Student: The target is ferredoxin from Methanocaldococcus.

Target sequence: MSEDLPIIGKDALGRVIKDWSKKPWWGIDRKKIEWYPKINYDKCIGCGLCFITCANRVVFDWDKEKKKPVVARPYNCVVACTTCKKLCPVDALEFPDKEYMQKIIKENKLLAKAKEILKNHNLI

Starting binder sequence: SNEDMDLASMLAEHLYGLAIAKGFEPEEVDDEIDEIRDLLMRGEKEEALERHRRAVREALDELQ

Predicted structure:
């Protein structure tokens, strides 16, 4: 499953970077879903927690010159995940609201697709 | 391992999607996601997948 994703590099911490934008979310093209963090640089203190904690999907890079994170791979973000926002000591990370995702789910009839996908993979 | 973390992140996407479909905030499933990830990191893959299947089945039954 994830082994089919292209490796696009390694980051400054030696973490393998895969292109998760190639994996659909519930059968929907990941790039049609605008779920990813946005950094409010007026609030950001450059602590690095978001960069460090997002270790699997590697959404962030580190800007060595500005000593602040950059959202380098927004479509690698786990859809609906807000872990980096929860850990940010100054609440500098912003995500779309729940109503945005509910609209995506309703417009794409995601519940029916979810049942079919899970049945086909024997995961349920 | 990297494969275990990949799997944990894919299972998390299932649970987040179902939570939103039920009208919940995504954070309401954080504890279940964390427990499944911890099982994977301990090498207890079969238990992690069973936990996940149970959570998915319960959510789908509620959405009937």
């Amino acid at each position: 499953m994830s082994e089919d994703l292209p490796i696009i590099g390694k980051d400054a911490l030696g973490r393998v970077i895969k292109d998760w934008s190639k994996k659909p979310w519930w059968g929907i093209d990941r790039k049609k879903i605008e779920w990813y963090p946005k950094i409010n640089y007026d609030k950001c203190i450059g602590c690095g927690l978001c960069f460090i904690t997002c270790a699997n999907r590697v959404v962030f890079d580190w800007d060595k010159e500005k000593k602040k994170p950059v959202v380098a791979r927004p479509y690698n973000c786990v859809v609906a995940c807000t872990t980096c926002k929860k850990l940010c000591p100054v609440d500098a990370l912003e995500f779309p609201d729940k109503e945005y995702m509910q609209k995506i789910i309703k417009e794409n009839k995601l519940l029916a697709k979810a049942k079919e996908i899970l049945k086909n993979h024997n995961l349920i | 391992s990297n494969e275990d973390m990949d799997l944990a992140s894919m299972l998390a996407e299932h649970l987040y999607g179902l939570a939103i479909a039920k009208g919940f905030e995504p954070e309401e499933v954080d504890d279940e996601i964390d427990e499944i990830r911890d099982l994977l990191m301990r090498g207890e893959k079969e238990e992690a997948l069973e936990r996940h299947r149970r959570a998915v089945r319960e959510a789908l039954d509620e959405l009937q």

Tutor: All structures and binding effects here are computed predictions rather than measurements.

Student: What does S9R, in the binder's first helix, do?

Tutor: It scores far below the starting design, which remains the parent, the best design so far. The binder's Ser9 hydrogen-bonds to the target's Asn56 and Arg57, while the variant has no reliably predicted binding position. A long, positive side chain probably fits poorly in a serine's space beside another arginine.

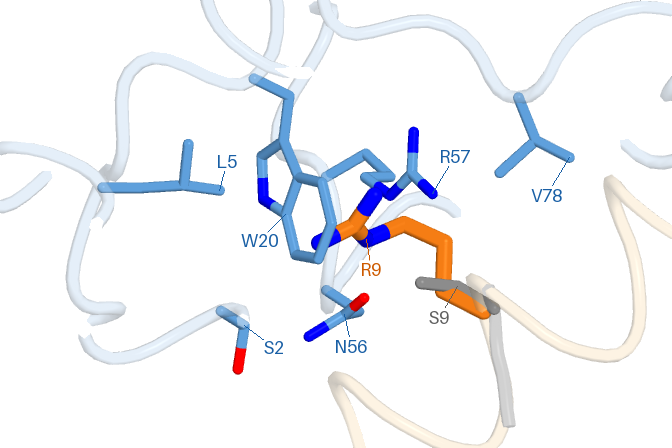
S9R overlaid on the parent's pose near target Asn56 and Arg57, with the old side chain gray, the new one orange and target residues blue. Only one of the repeated predictions is pictured each time, with dashes for its possible hydrogen bonds; a bond that most other predictions lack is treated as absent in the text.

Student: What about E3Y+E13L+D30A, across the first two helices?

Tutor: Predicted affinity falls sharply. In the parent, binder Glu3 sits near the target's own Glu3, while binder Glu13 and Asp30 form salt bridges with target Arg57 and Lys86, respectively. The variant cannot be placed with confidence. Losing both bridging charges is a plausible cause, though this round cannot separate the replacements.

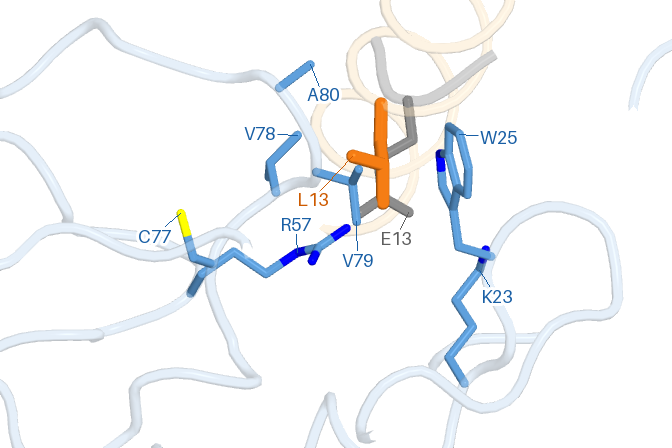
E13L superimposed on the parent's pose, with target Trp25, Arg57, Val78 and Val79.

Student: And D30I alone, in the second helix?

Tutor: That is a large predicted loss. Isoleucine cannot reproduce the salt bridge from binder Asp30 to target Lys86, and no dependable complex emerges. This suggests that the charge pair helps hold the second helix against the target.

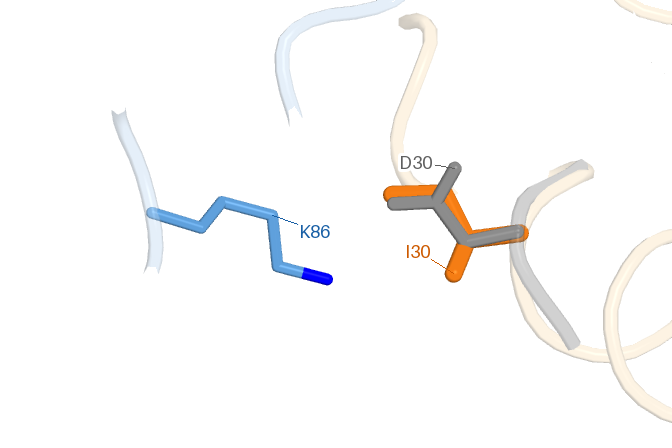
D30I laid over the parent's pose beside target Lys86.

Student: How does E13Y fare in the first helix?

Tutor: It is predicted to weaken binding greatly. Binder Glu13 lies against target Trp25, Val78 and Val79, pairs with Arg57 and hydrogen-bonds to the backbone of Val79. Tyrosine's contacts are uncertain, but its bulky, neutral ring probably cannot serve both a positive side chain and the backbone as a carboxylate does.

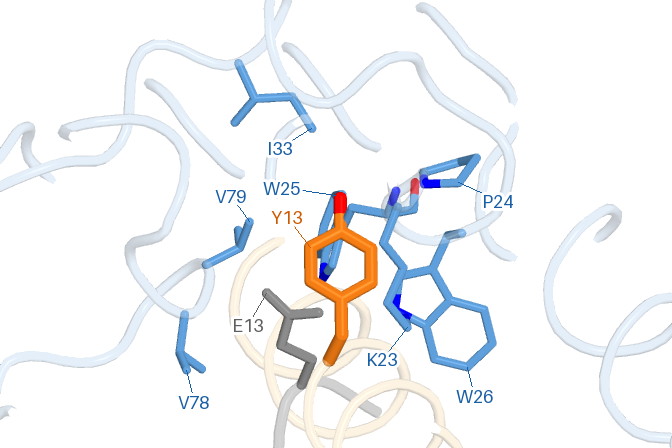
E13Y overlaid on the parent's pose among target Trp25, Trp26, Val78 and Val79.

Student: What happens with E13Y+H14F+G23L?

Tutor: This also scores far below the parent, and its placement is unreliable. Besides Glu13, it replaces binder His14, which rests against target Trp26, and the loop residue Gly23, whose backbone hydrogen-bonds to target Lys98. Leucine might strain a turn that suits glycine, but E13Y already gives a large loss alone. We learn only that the additions do not rescue it.

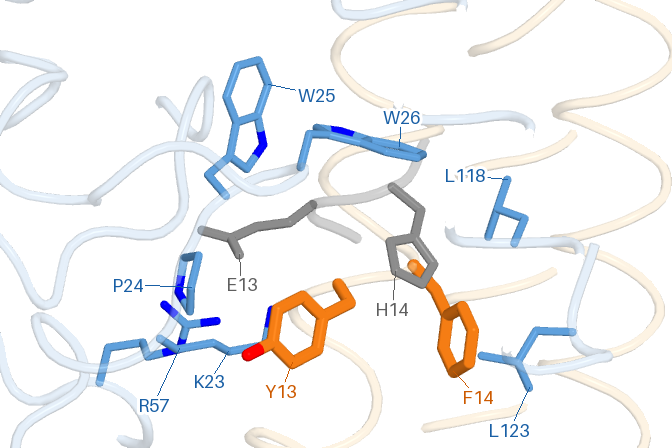
E13Y+H14F superimposed on the parent's pose near target Trp25, Trp26 and Arg57.

Student: And phenylalanine at that position, E13F?

Tutor: Predicted affinity is again much lower, with no trustworthy arrangement of the two chains. Phenylalanine's side chain can neither pair with target Arg57 nor hydrogen-bond to Val79. Tyrosine's hydroxyl is therefore unlikely to be the main trouble at this position.

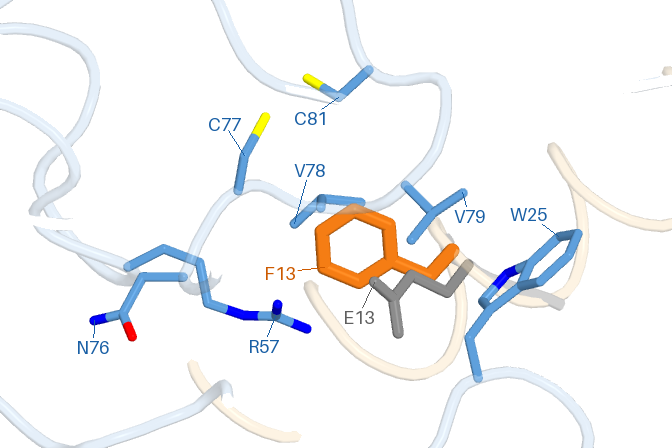
E13F laid over the parent's pose, with target Trp25, Arg57, Val78 and Val79.

Student: What does M5Q do, early in the first helix?

Tutor: Predicted affinity falls. Binder Met5 and the new glutamine both lie against target Asn56, so the contacts do not explain the difference. Glutamine is more polar, yet no new hydrogen bond appears that might repay the cost of shedding water.

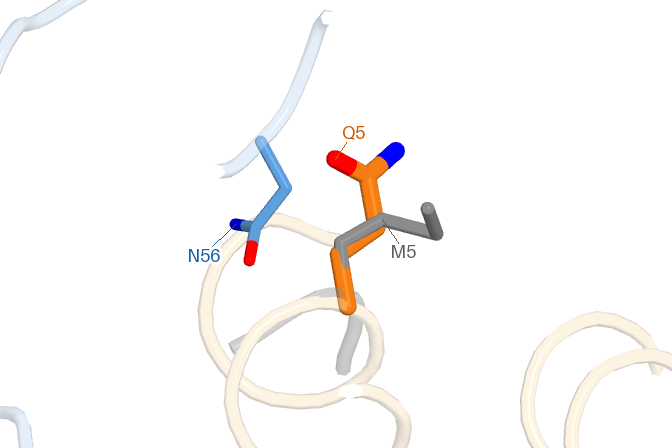
M5Q beside target Asn56.

Student: And Y16F, further along that helix?

Tutor: It scores below the parent. Either ring nestles against target Val78, Ala80 and Cys81. Elsewhere, the two chains' Glu3 residues are no longer close, which hardly accounts for a loss. The hydroxyl of binder Tyr16 seems useful, although the contacts do not show why.

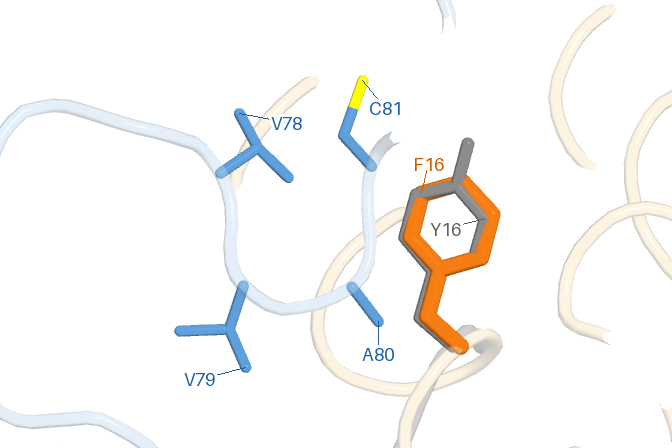
Y16F with target Val78, Val79, Ala80 and Cys81.

Student: How about the charge reversal E3K, near the binder's amino terminus?

Tutor: It is predicted to weaken binding. Binder Glu3 lies near the like-charged target Glu3, but lysine makes no lasting contact with the target. Reversing an apparent repulsion need not create a salt bridge, perhaps because side chains near a chain end can move freely in water.

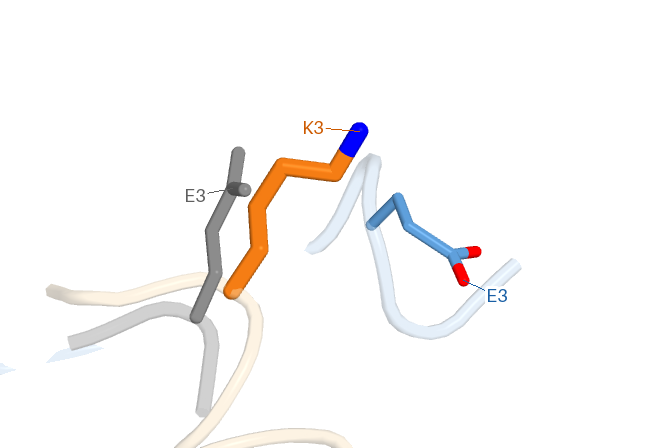
E3K in the binder, with the target's Glu3.

Student: What comes of F24W, in the loop after the first helix?

Tutor: A large predicted loss. Binder Phe24 only grazes target Lys98, and tryptophan finds no consistent partner. Binder Met10 also loses contact with target Ser2, as does binder Pro26 with target Ala80. The larger ring may disturb the loop and shift the helices on either side.

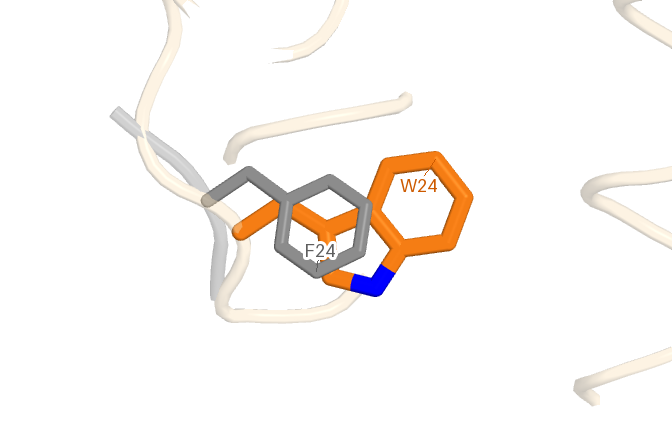
F24W, with no target residue near enough to be drawn.

Student: And L7F in the first helix?

Tutor: Predicted affinity is lower. Binder Leu7 has no persistent target contact, whereas phenylalanine reaches target Met1. Binder Arg53 gains a hydrogen bond to the backbone of target Asn122, but binder Met10 loses target Ser2. Touching the target's possibly mobile terminus may be worth less than the packing it disturbs.

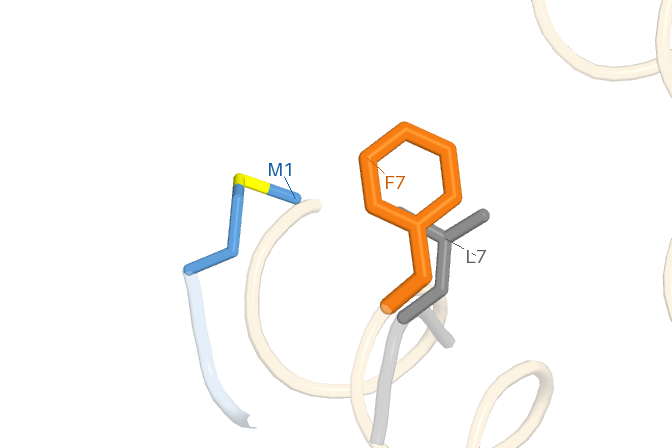
L7F beside target Met1.

Student: What does R53L do in the third helix?

Tutor: Predicted affinity rises, and this variant becomes the parent. Leucine keeps arginine's contact with target Leu123. Meanwhile, target Trp26 gains a hydrogen bond from the backbone of binder His14 and a contact with binder Val56. A nonpolar side chain may let the helices settle more closely against this hydrophobic patch.

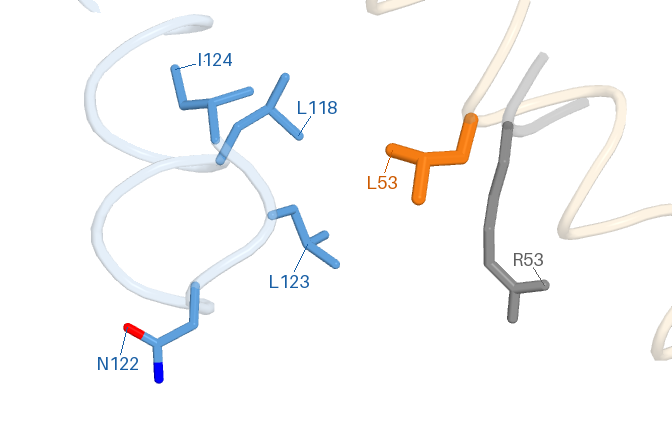
R53L among target Leu118, Asn122, Leu123 and Ile124.

Student: With R53L carried forward, what about H14E in the first helix?

Tutor: It scores above the parent and is kept. Like histidine, binder Glu14 rests against target Trp26 and hydrogen-bonds to it through the backbone, so the contacts leave the gain unexplained. A negative charge might suit a stretch of target that includes Lys23, but that is only an inference.

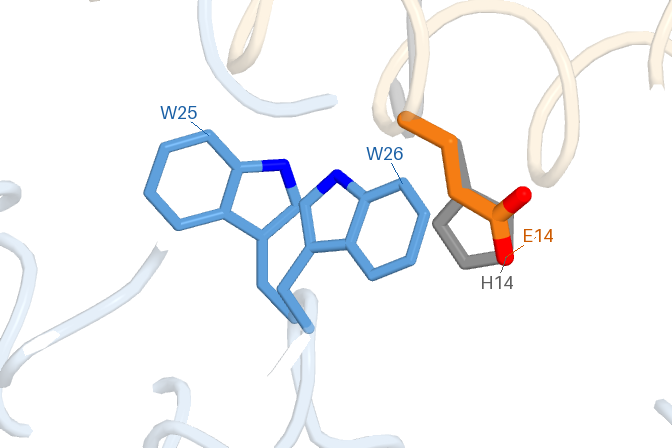
H14E beside target Trp25 and Trp26.

Student: The parent now carries H14E+R53L. How does H52F fare in the third helix?

Tutor: It gives a predicted loss. Neither histidine nor phenylalanine at binder position 52 engages the target consistently. Binder Glu14 actually gains a salt bridge to target Lys23 and further hydrogen bonding to Trp26, so the contacts do not account for the result. The cost may lie in the binder's internal packing.

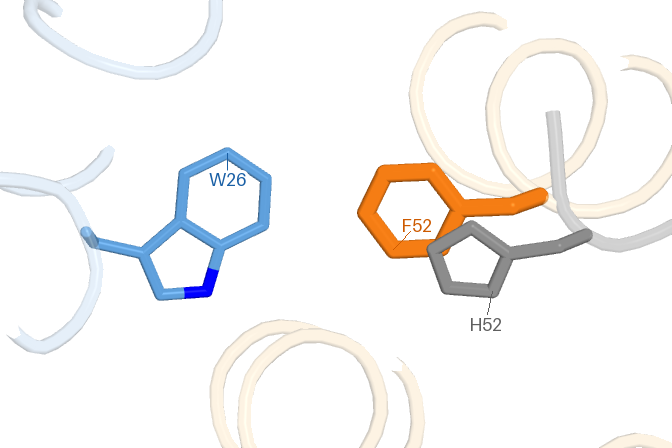
H52F with target Trp26.

Student: And L7V, back in the first helix?

Tutor: Predicted affinity falls steeply. Binder Leu7 only brushes target Met1 in this parent, yet the valine variant has no well-defined binding position. So light a contact explains little. Valine branches close to the backbone and favors helices less than leucine does, which may unsettle this segment.

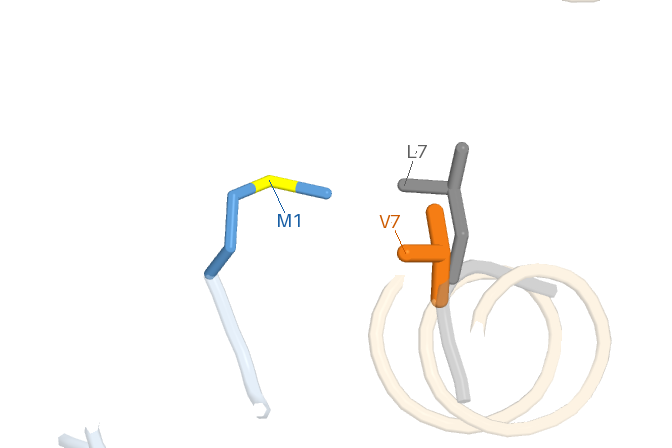
L7V overlaid on the parent's pose near target Met1.

Student: What about D6E+E14Y+E27Q, spanning the first two helices?

Tutor: It scores far below the parent, and its contacts cannot be assigned reliably. Binder Asp6 hydrogen-bonds to target Ser2 and Asn56, lies against Trp20 and pairs with Lys18, a network that a longer side chain could disrupt. However, binder Glu14 beside target Trp26 also changes, as does binder Glu27, which skims target Thr82 and Lys86. No single replacement can take the blame.

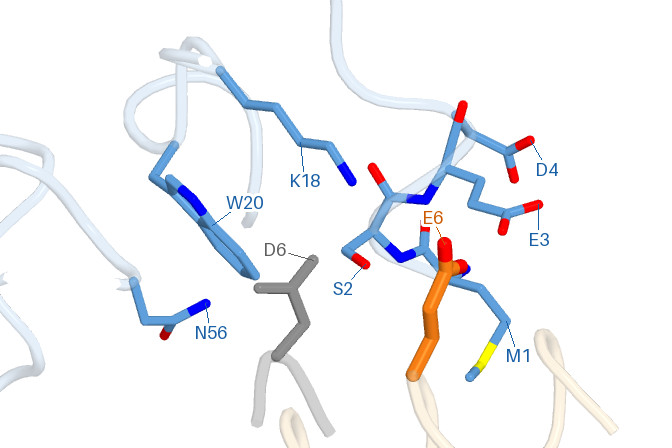
D6E superimposed on the parent's pose among target Ser2, Lys18, Trp20 and Asn56.

Student: What does methionine do in the first helix, with E13M?

Tutor: It is predicted to weaken binding greatly, and no convincing complex results. Methionine is flexible and close to glutamate in size, but lacks the carboxylate that engages target Arg57 and the Val79 backbone. Together with the aromatic replacements, this points to lost charge and hydrogen bonding more than to bulk.

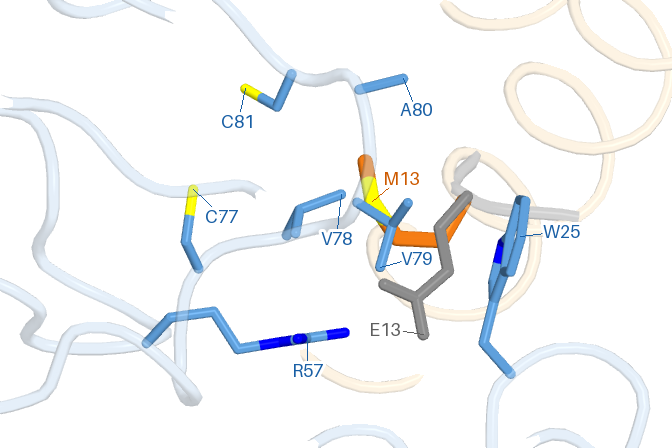
E13M laid over the parent's pose near target Trp25, Arg57 and Val79.

Student: And L7W+D30E+Q64E, in the first two helices and at the binder's tail?

Tutor: Predicted affinity is much lower. Binder Trp7 presses against target Met1, which leucine only brushes, and binder Glu30 keeps the bridge to target Lys86, now joined by binder Glu27. Binder Glu64 turns a glancing contact with target Lys115 into a salt bridge. Against these additions, binder Pro26 loses target Ala80. That also happens with F24W and may signal a displaced second helix, but the cause is not isolated.

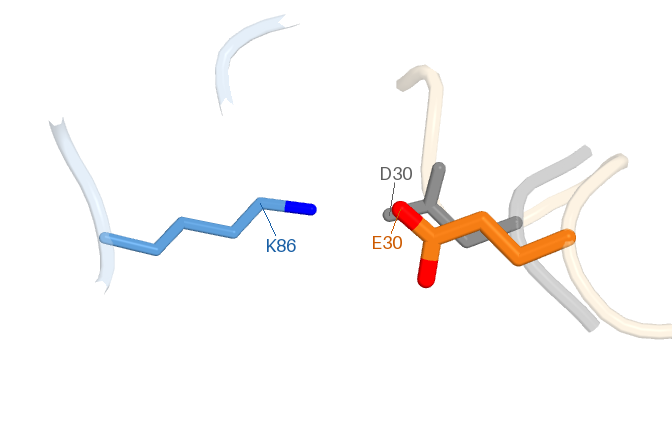
D30E beside target Lys86.

Student: What happens with H52F+L53R+V56A, all in the third helix?

Tutor: That is a predicted gain, and the set is kept. Unlike His52, binder Phe52 lies against target Leu118 and Leu123. The restored Arg53 still contacts target Leu123 and hydrogen-bonds to the Asn122 backbone, while Ala56 gives up valine's contact with target Trp26 and just grazes Leu123 and Ile124.

Elsewhere, binder Met5 reaches target Ala55, binder Leu11 meets target Leu123, and the two Glu3 residues separate. The backbones of binder Glu13 and Glu14 lose their hydrogen bonds to target Trp25 and Trp26, but the Glu14 side chain now bonds to Trp26. Since H52F alone is a predicted loss, its neighbors appear to matter. The smaller alanine may make room for the ring, though no variant isolates that effect.

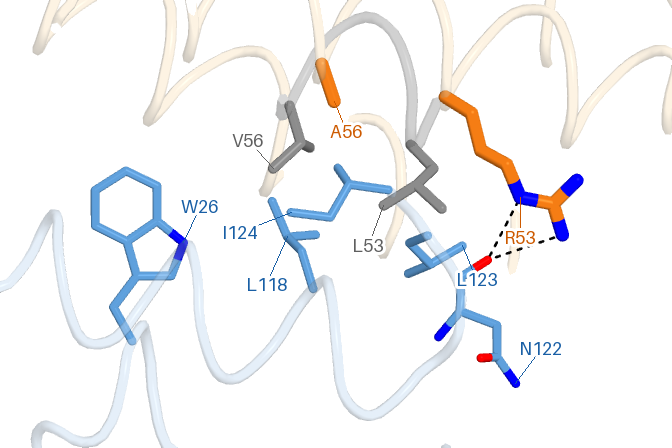
L53R+V56A with target Trp26, Leu118, Asn122, Leu123 and Ile124.

Student: Which design is best overall?

Tutor: That one, with predicted affinity far higher than the starting design's. Because position 53 returns to arginine, its net replacements are H14E+H52F+V56A.

Final binder sequence: SNEDMDLASMLAEELYGLAIAKGFEPEEVDDEIDEIRDLLMRGEKEEALERFRRAAREALDELQ

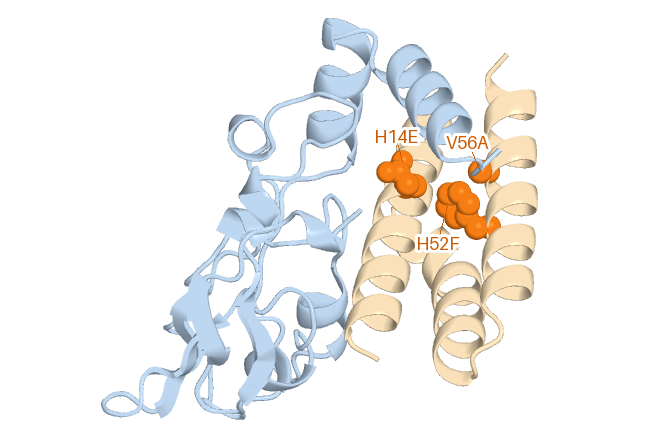
The whole final complex, with the target pale blue, the binder pale orange and side chains that differ from the start as orange spheres.

Student: So what does this target want from a binder?

Tutor: The predictions favor keeping a set of polar anchors. The best supported is binder Glu13, facing target Arg57 and the Val79 backbone. They also favor a small hydrogen-bonding Ser9 beside target Asn56 and Arg57, and an acidic Asp30 opposite target Lys86. Binder Asp6 appears to be another anchor, at target Lys18 and Asn56, although it is only replaced in combination.

Around these, the predictions favor binder Met5 against target Ala55 and Asn56, and binder Tyr16, hydroxyl included, over target Val78, Ala80 and Cys81. They prefer glutamate to histidine at binder position 14, beside target Trp26. The target's hydrophobic Leu118 and Leu123 suit an aromatic binder Phe52 when Arg53 and a small Ala56 accompany it.

They disfavor hydrophobic or aromatic side chains in place of the binder's acidic anchors, arginine at position 9 and lysine at position 3. They also favor retaining binder Leu7 and Phe24, which hardly touch the target but may support the binder's shape. Added contacts often accompany a predicted loss here, so a new salt bridge or ring is best judged by how the whole interface responds.